# Tuning a minibinder against a Stage 0 sporulation protein A homolog

The target was a Stage 0 sporulation protein A homolog from Eubacteriales, possibly just one domain of it. The site combined a helix face, acidic at one end and largely hydrophobic further along, with a neighboring proline-containing loop and the start of another helix.

Target sequence: MKNQIVIVEDDKEIREGVEIYLRSQGYTVFQAENGKEGLAIIEREKIDLAIVDIMMPGMDGITMTMRLREKYEFPVIMLSAKSEEVDKVMGLNIGADDYVTKPFTPMELMARVNSQLRRYNRFQEALNKKRRKGKILYDRRAGGQ

Starting binder, 75 residues: SEEEELKKEMKELYVEAVREALEEKGYEFTPEIRKIAEIHFRMIWRLYGGKFPGFEEIFFKSFSELLEILFKQLQ

Structure prediction before any mutation:
Amino acid sequence: MKNQIVIVEDDKEIREGVEIYLRSQGYTVFQAENGKEGLAIIEREKIDLAIVDIMMPGMDGITMTMRLREKYEFPVIMLSAKSEEVDKVMGLNIGADDYVTKPFTPMELMARVNSQLRRYNRFQEALNKKRRKGKILYDRRAGGQ
Amino acid sequence: SEEEELKKEMKELYVEAVREALEEKGYEFTPEIRKIAEIHFRMIWRLYGGKFPGFEEIFFKSFSELLEILFKQLQ
């Protein structure tokens, strides 16, 4: 299964450039220019990871992340202009899984995406196996009792 | 400005270098590939242009990464 990623970033150069790298890693990529558009994509598509810029006009990345966490558990990587901004946002505990400060190397960002998805995919596989085993154990318990 | 003129000059050199590398291997330099090269250059410039000593090293590393991406797509 090909993982689906949304990049939510108002800066066109960064957004389009990151897409090139993500597609080269075999991912399906959606682009959004702000938090509202990002949320609409997440509601419409099966998203496995979001890369979200903190500072965007309209709905910012903080607000977007807080809203998506009401319904979704997929990994979120936040992009930040400054390390001081990261410290402040981490104190808010909005549910982001990783933070990357600008400027970043594109391959550094790809490494973080791959790491988050590898962990997420393993976790999803383990849950599916436990659900199958749990059903078998439940059926066995119900039949034996 | 001097920075904007440098950016324009470096963009054209970057795109030309991509064209030369592709054509040397027998691949066509299409308008779609030109657009990818320009997008990639603009991202690297946006992230690093004029911000750090060592921009040249990052620029050449990123160029090599782009060529690897393109060659894999064209094979």

The structures and binding effects described here may be plausible, but all were computed rather than measured.

The binder's second helix lay against the target's D11 to Y21 stretch and reached target P103 to P106, while its third helix met target Y21, S24 and M107. Every swap was made in the binder, and each variant was built on and compared with the best design so far, called the template.

## Helix 2 across the target's helix and loop

The first variant paired R42S with I44S. Binder R42 had touched target E13, and binder I44 had rested on target P106. The pair seemed to leave predicted affinity lower. No reliable bound arrangement emerged. Serine was perhaps too small to replace either contact, though the two swaps could not be judged separately.

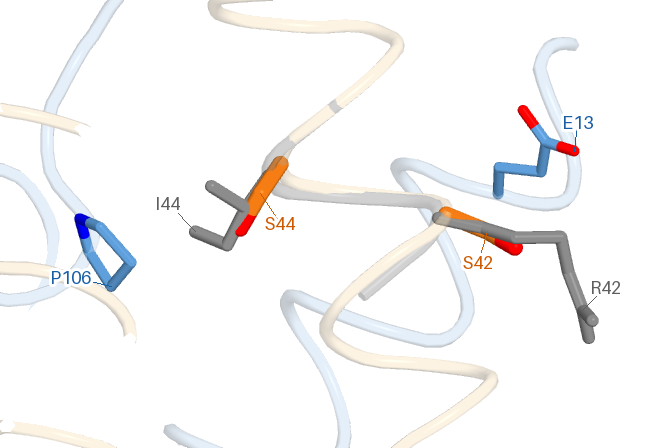
R42S and I44S beside target E13 and P106, with old side chains gray, new ones orange and target residues blue. Each close-up shows one of several predicted models, with close polar atoms joined by dashes; a bond that most other predictions lack is treated as absent in the text.

Next came I39D, M43A and Y48F. Binder I39 had touched target E16 and I20; M43 had spanned target E13, G17, V18, Y21 and P106; and Y48 had lain against target P103 and F104, hydrogen-bonding to the backbone of F104 and T105. The effect on the modelled hold was a drastic loosening. The binder could not be placed with confidence, possibly because a new charge and a shortened side chain removed too much hydrophobic surface.

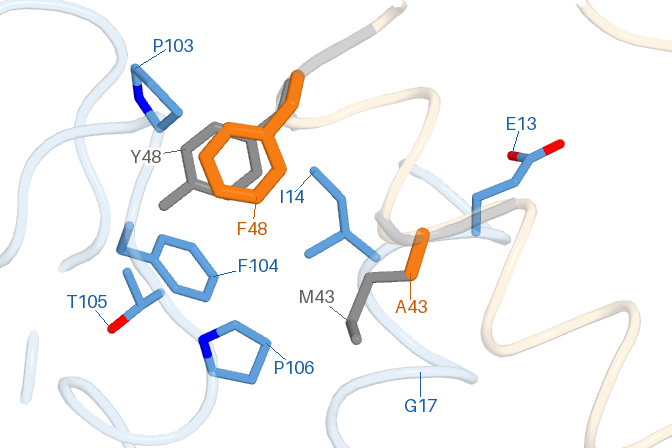
M43A and Y48F laid onto the earlier design's pose, near target E13, I14, G17 and P103 to P106.

Another variant combined I39L, I44L and R46S. The isoleucines had covered target E16, I20 and P106, while binder R46 had touched target E13 and I14 and formed a salt bridge with D11. This variant was predicted to bind far less tightly than the template. Its placement was uncertain, and the missing positive charge was only one possible cause.

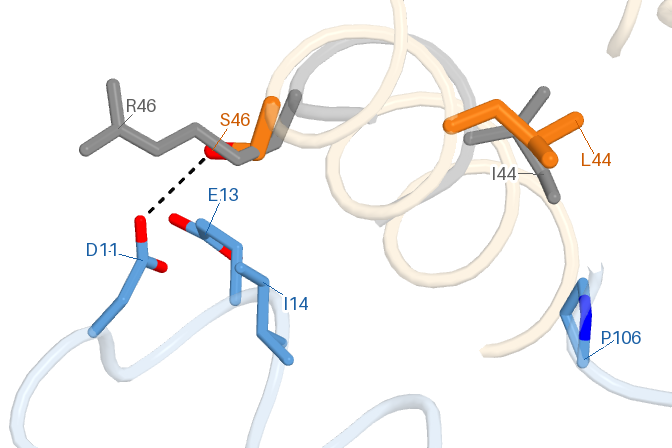
R46S and I44L with target D11, E13, I14 and P106.

I39L was then made alone, at the position facing target E16 and I20. The computed result was a large loss of binding, with no dependable pose. Leucine has the same size as isoleucine but branches further from the backbone, so shape probably mattered here. This swap could have sufficed to explain the preceding loss.

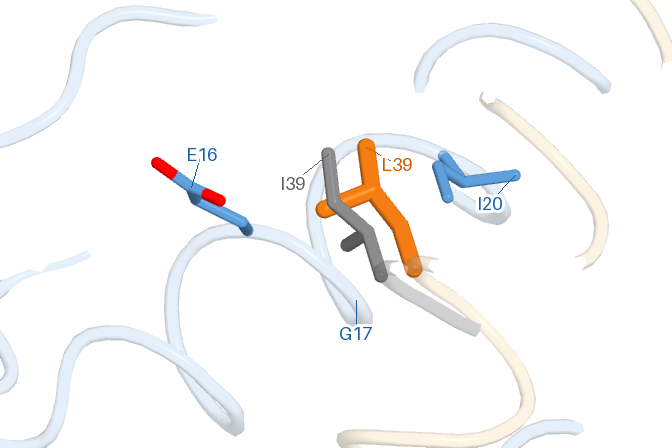
I39L with target E16, G17 and I20.

Y48F by itself removed the hydroxyl from a residue that had touched target P103 and F104 and hydrogen-bonded to the loop's backbone. With it in place, the binder was expected to bind more tightly, and this became the template. The phenylalanine lay against target P103, F104 and T105 without those hydrogen bonds. They may have been worth less than the cost of stripping water from the hydroxyl.

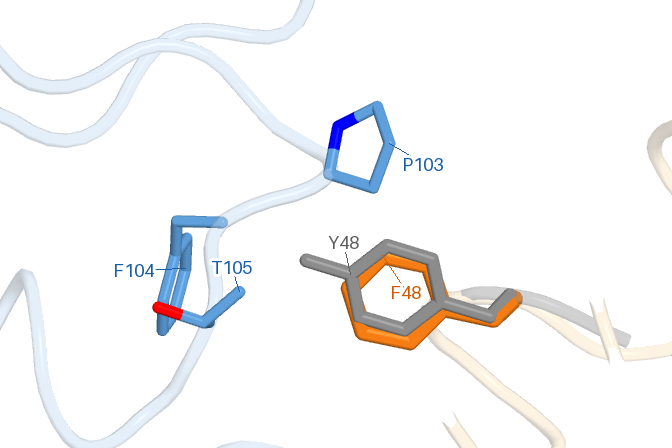
Y48F with target P103, F104 and T105.

M43V, I44M and E65Q followed. Binder M43 had contacted target G17, V18, Y21 and P106, I44 had shared target P106, and E65 had touched target M107 and hydrogen-bonded to Y21. Together the swaps appeared to leave predicted affinity much lower. No trustworthy complex was obtained. Valine may have lacked methionine's reach, but the other swaps could also have contributed.

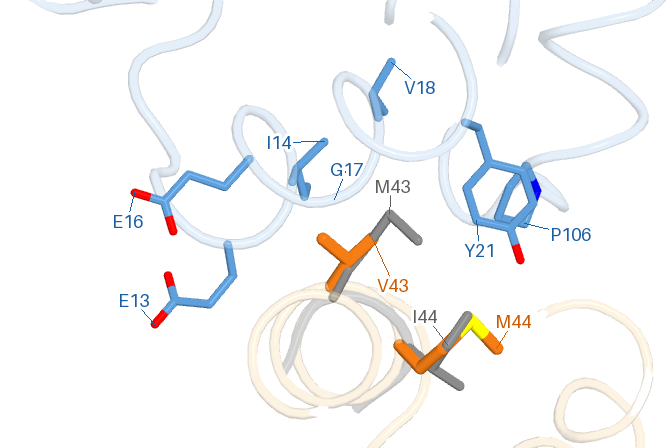
M43V and I44M laid onto the earlier design's pose, near target residues including G17, V18, Y21 and P106.

I36T and R46K changed the binder's contact with target I20 and its contact with target D11, E13 and I14, respectively. The modelled hold tightened, and both swaps entered the template. Threonine still met target I20, and lysine kept arginine's partners, including the salt bridge to target D11. The contacts therefore did not explain the gain.

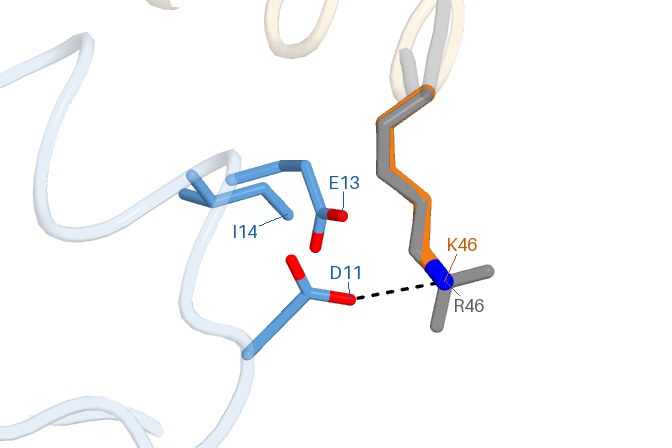
R46K with target D11, E13 and I14.

M43Y put a ring where methionine had nestled among target G17, V18, Y21 and P106. This variant was predicted to bind much less tightly than the template. Tyrosine kept those neighbors and added target E13 and I14, so touching more residues did not mean a better fit. The shallow space over the target's glycine probably suited a flexible chain better than a rigid ring.

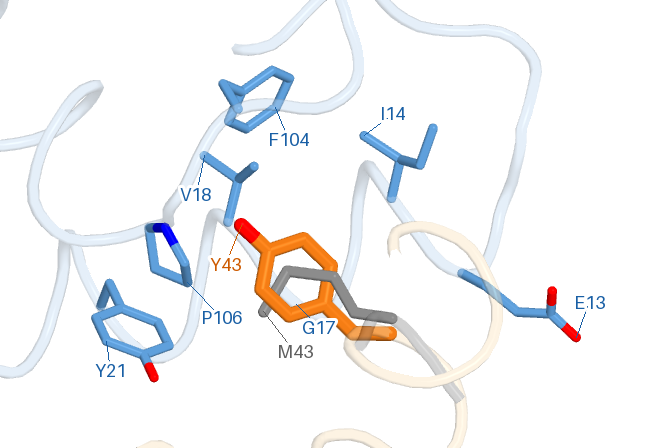
M43Y among target E13, I14, G17, V18, Y21, F104 and P106.

## The rim around target P103

F48H replaced the ring lying on target P103, F104 and T105. The computed binding showed a loss relative to the template. Histidine touched target P103 and hydrogen-bonded to the backbone of F104. Both rings that bonded to this backbone, tyrosine and histidine, had now trailed phenylalanine, suggesting that nonpolar contact counted for more here.

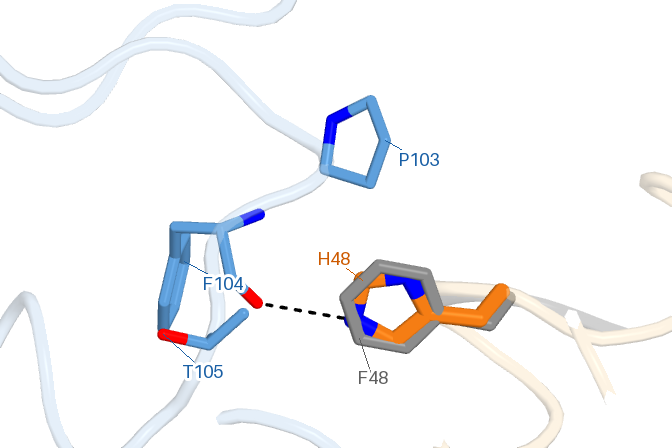
F48H with target P103, F104 and T105.

L13A, in the binder's first helix, came with F52Y in a binder loop. Neither original residue had touched the target consistently. Once they were swapped, predicted binding was tighter, and both changes were kept. Binder Y52 now reached target P103, while A13 still had no steady contact. The wider interface was a plausible cause, though an indirect effect of L13A remained possible.

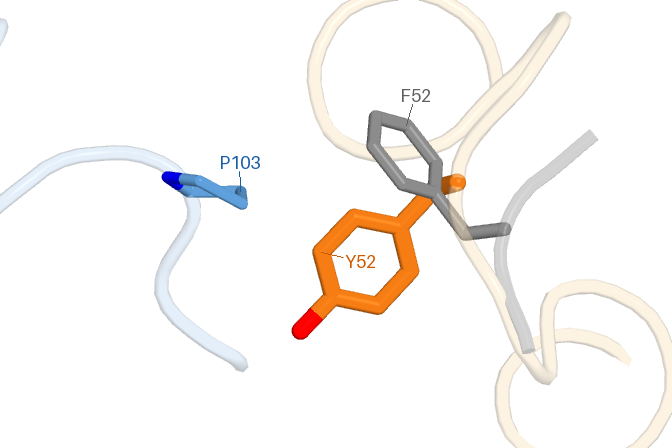
F52Y with target P103.

## Helix 3 and the target's acidic patch

E65D shortened the binder side chain that had hydrogen-bonded to target Y21 and touched M107. This seemed to lower the modelled affinity. Aspartate stayed against target Y21 but lost the hydrogen bond and the M107 contact, and binder L47 lost touch with target P103. With the charge unchanged, reach was the likely issue.

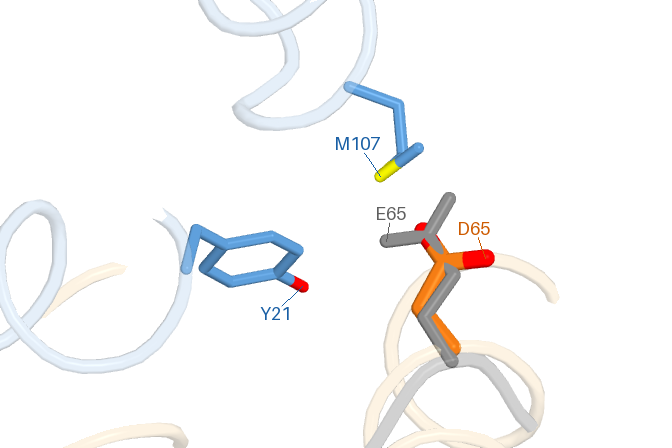
E65D with target Y21 and M107.

K46R, L47K and I69N were tried together. Binder K46 had paired with target D11, L47 had covered target I14, P103 and F104, and I69 had met target Y21 and S24. The predicted hold became far looser, and no convincing pose was found. Arginine had been accommodated at position 46 earlier, so making hydrophobic positions polar was the more likely cause.

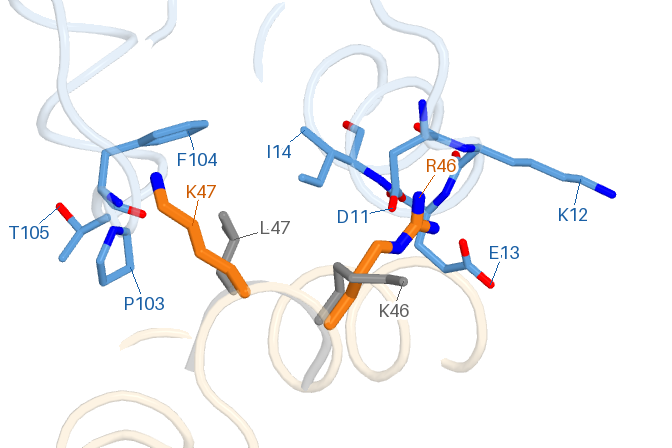
L47K and K46R laid onto the earlier design's pose, near target D11 to I14 and P103 to T105.

K46S, E65D and I69V altered the binder's salt-bridge partner for target D11 and its contacts with target Y21, M107 and S24. The variant was computed to bind far more weakly than the template. Serine offered target D11 only a hydrogen bond, aspartate touched target Y21 and M107 without one, and valine kept isoleucine's partners. Losing the salt bridge may have compounded the cost already seen for E65D.

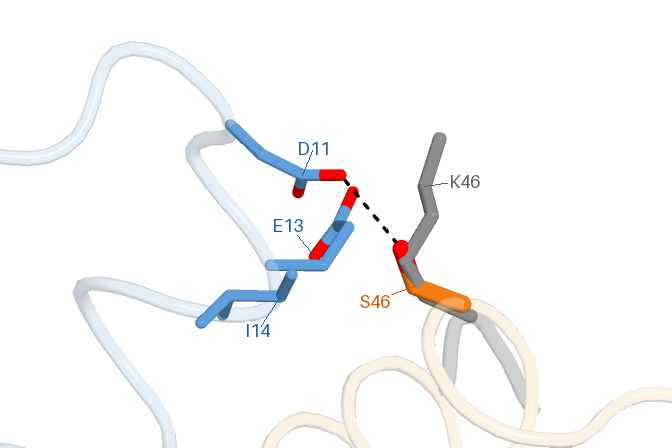
K46S with target D11, E13 and I14.

## The binder's periphery and the helix 2 face

E24K and K25E reversed charges on the binder's first helix, where neither residue had a steady target contact, and S62A changed a residue that had grazed target Y21. The result was a predicted gain in binding, and all three joined the template. Alanine still only brushed target Y21 and the other two gained no partners, so the contacts gave no clear reason.

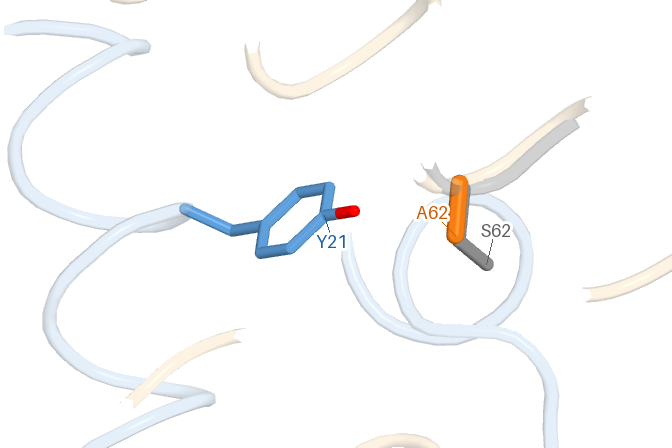
S62A with target Y21.

R42L came with F59L and K61Q. Of the old residues, only R42 had steadily touched the target, at E13. With these swaps the binder was expected to hold more tightly, and they were carried forward. Leucine stayed against target E13, while binder L47 lost its contact with target P103. A positive charge at position 42 thus appeared dispensable, but the source of the gain was unclear.

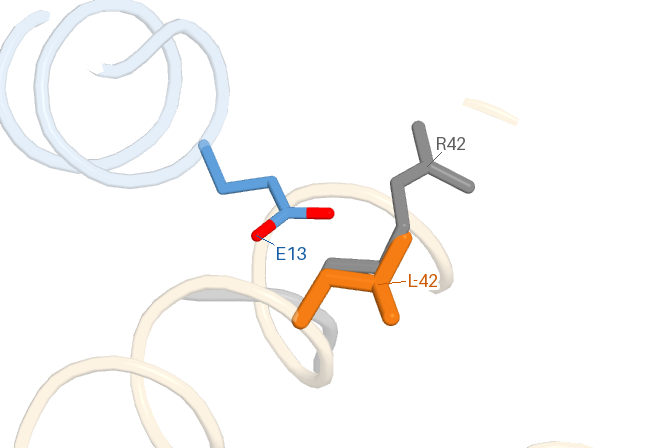
R42L with target E13.

L47Y and E65Q replaced the leucine on target I14 and F104 and the glutamate on target Y21 and M107. They appeared to leave computed affinity far lower. Glutamine preserved its position's contacts, including the hydrogen bond, and tyrosine added target K102 and P103. Elsewhere, binder M43 traded target Y21 for I14, binder Y52 left target P103, and binder I69 lost a contact it had acquired with target I20. The larger ring may have shifted the whole binder.

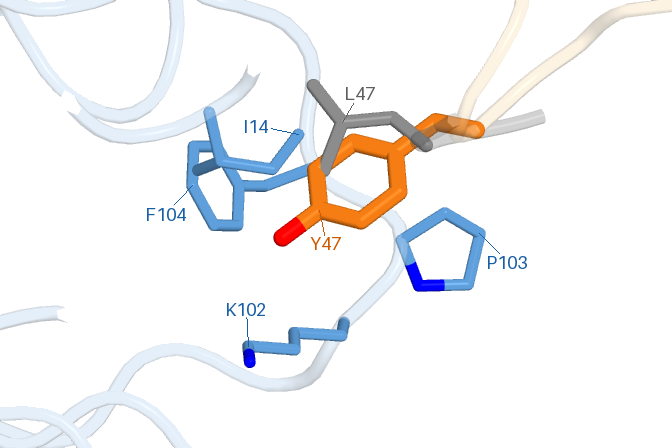
L47Y with target I14, K102, P103 and F104.

I39Y and L47S changed the isoleucine on target E16 and I20 and the leucine on target I14 and F104. The modelled grip loosened greatly. Tyrosine kept target E16 and hydrogen-bonded to K12 but left I20, while serine only skimmed target I14, P103 and F104. The new polar bond probably could not repay the lost hydrophobic contact.

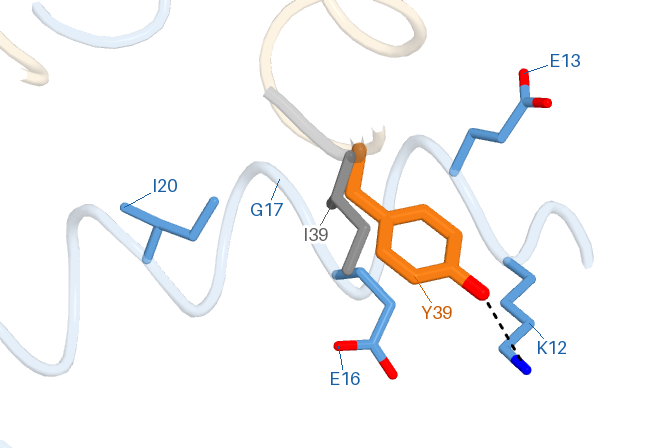
I39Y with target K12, E13, E16, G17 and I20.

K24E restored the original glutamate at a binder position with no lasting target contact. This variant was predicted to bind about as tightly as the template, which stayed unchanged. Glutamate found no steady partner either, although binder I69 lost its contact with target I20. The tie suggested that E24K had contributed little to the earlier gain.

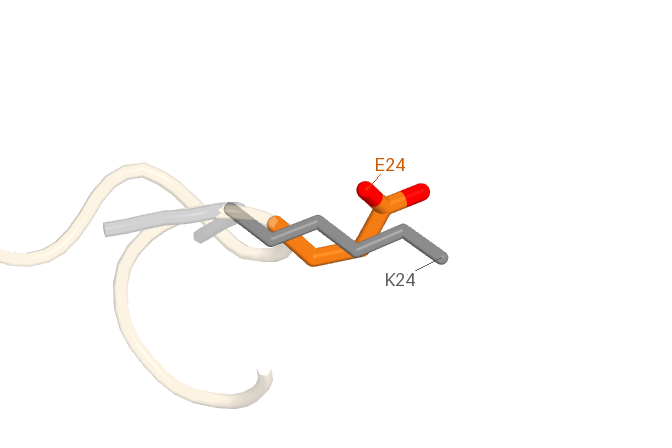
K24E, with no target residue near enough to be drawn.

## The interface as a whole

The best design was the template that emerged from R42L, F59L and K61Q, which also carried L13A, E24K, K25E, I36T, R46K, Y48F, F52Y and S62A. It was predicted to bind far better than the start, with a confidently modelled interface.

Final binder: SEEEELKKEMKEAYVEAVREALEKEGYEFTPEIRKTAEIHFLMIWKLFGGKYPGFEEILFQAFSELLEILFKQLQ

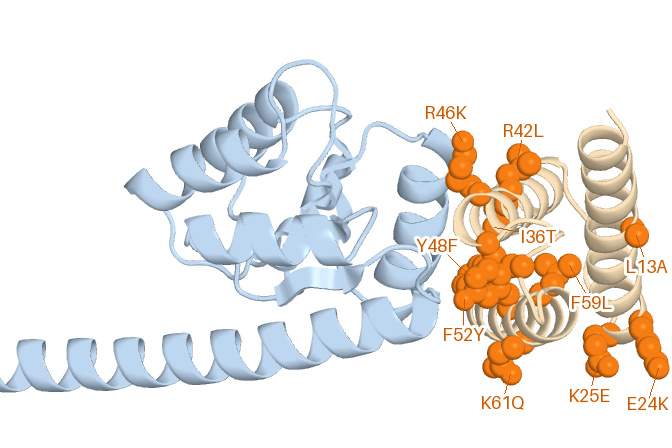
The final complex, with the target pale blue, the binder pale orange and side chains that differ from the start as orange spheres.

The predictions favored a closely fitted hydrophobic strip on the binder's second helix: isoleucine at 39 against target E16 and I20, flexible methionine at 43 over target G17, V18, Y21 and P106, and phenylalanine at 48 on the target's P103 to T105 loop. Single swaps supported each choice. Hydrophobic binder residues I44, L47 and I69 also stayed, and binder Y52 extended the rim, but these positions were only changed in combinations.

Around that strip, the predictions favored a positive side chain at binder position 46, where lysine ended up forming salt bridges with target D11 and E13, and one at 65 long enough to hydrogen-bond to target Y21. Binder H40 also bonded to that tyrosine but was never varied. Binder positions 36 and 42 were more accommodating, accepting threonine and leucine.

The clearest things to avoid, by these predictions, were altered branching at binder position 39, a bulky ring at 43, a polar ring at 48 and a shortened acid at 65. Evidence from combined swaps also argued against small residues at 43 or 46 and charged, tiny or bulky ones at 47.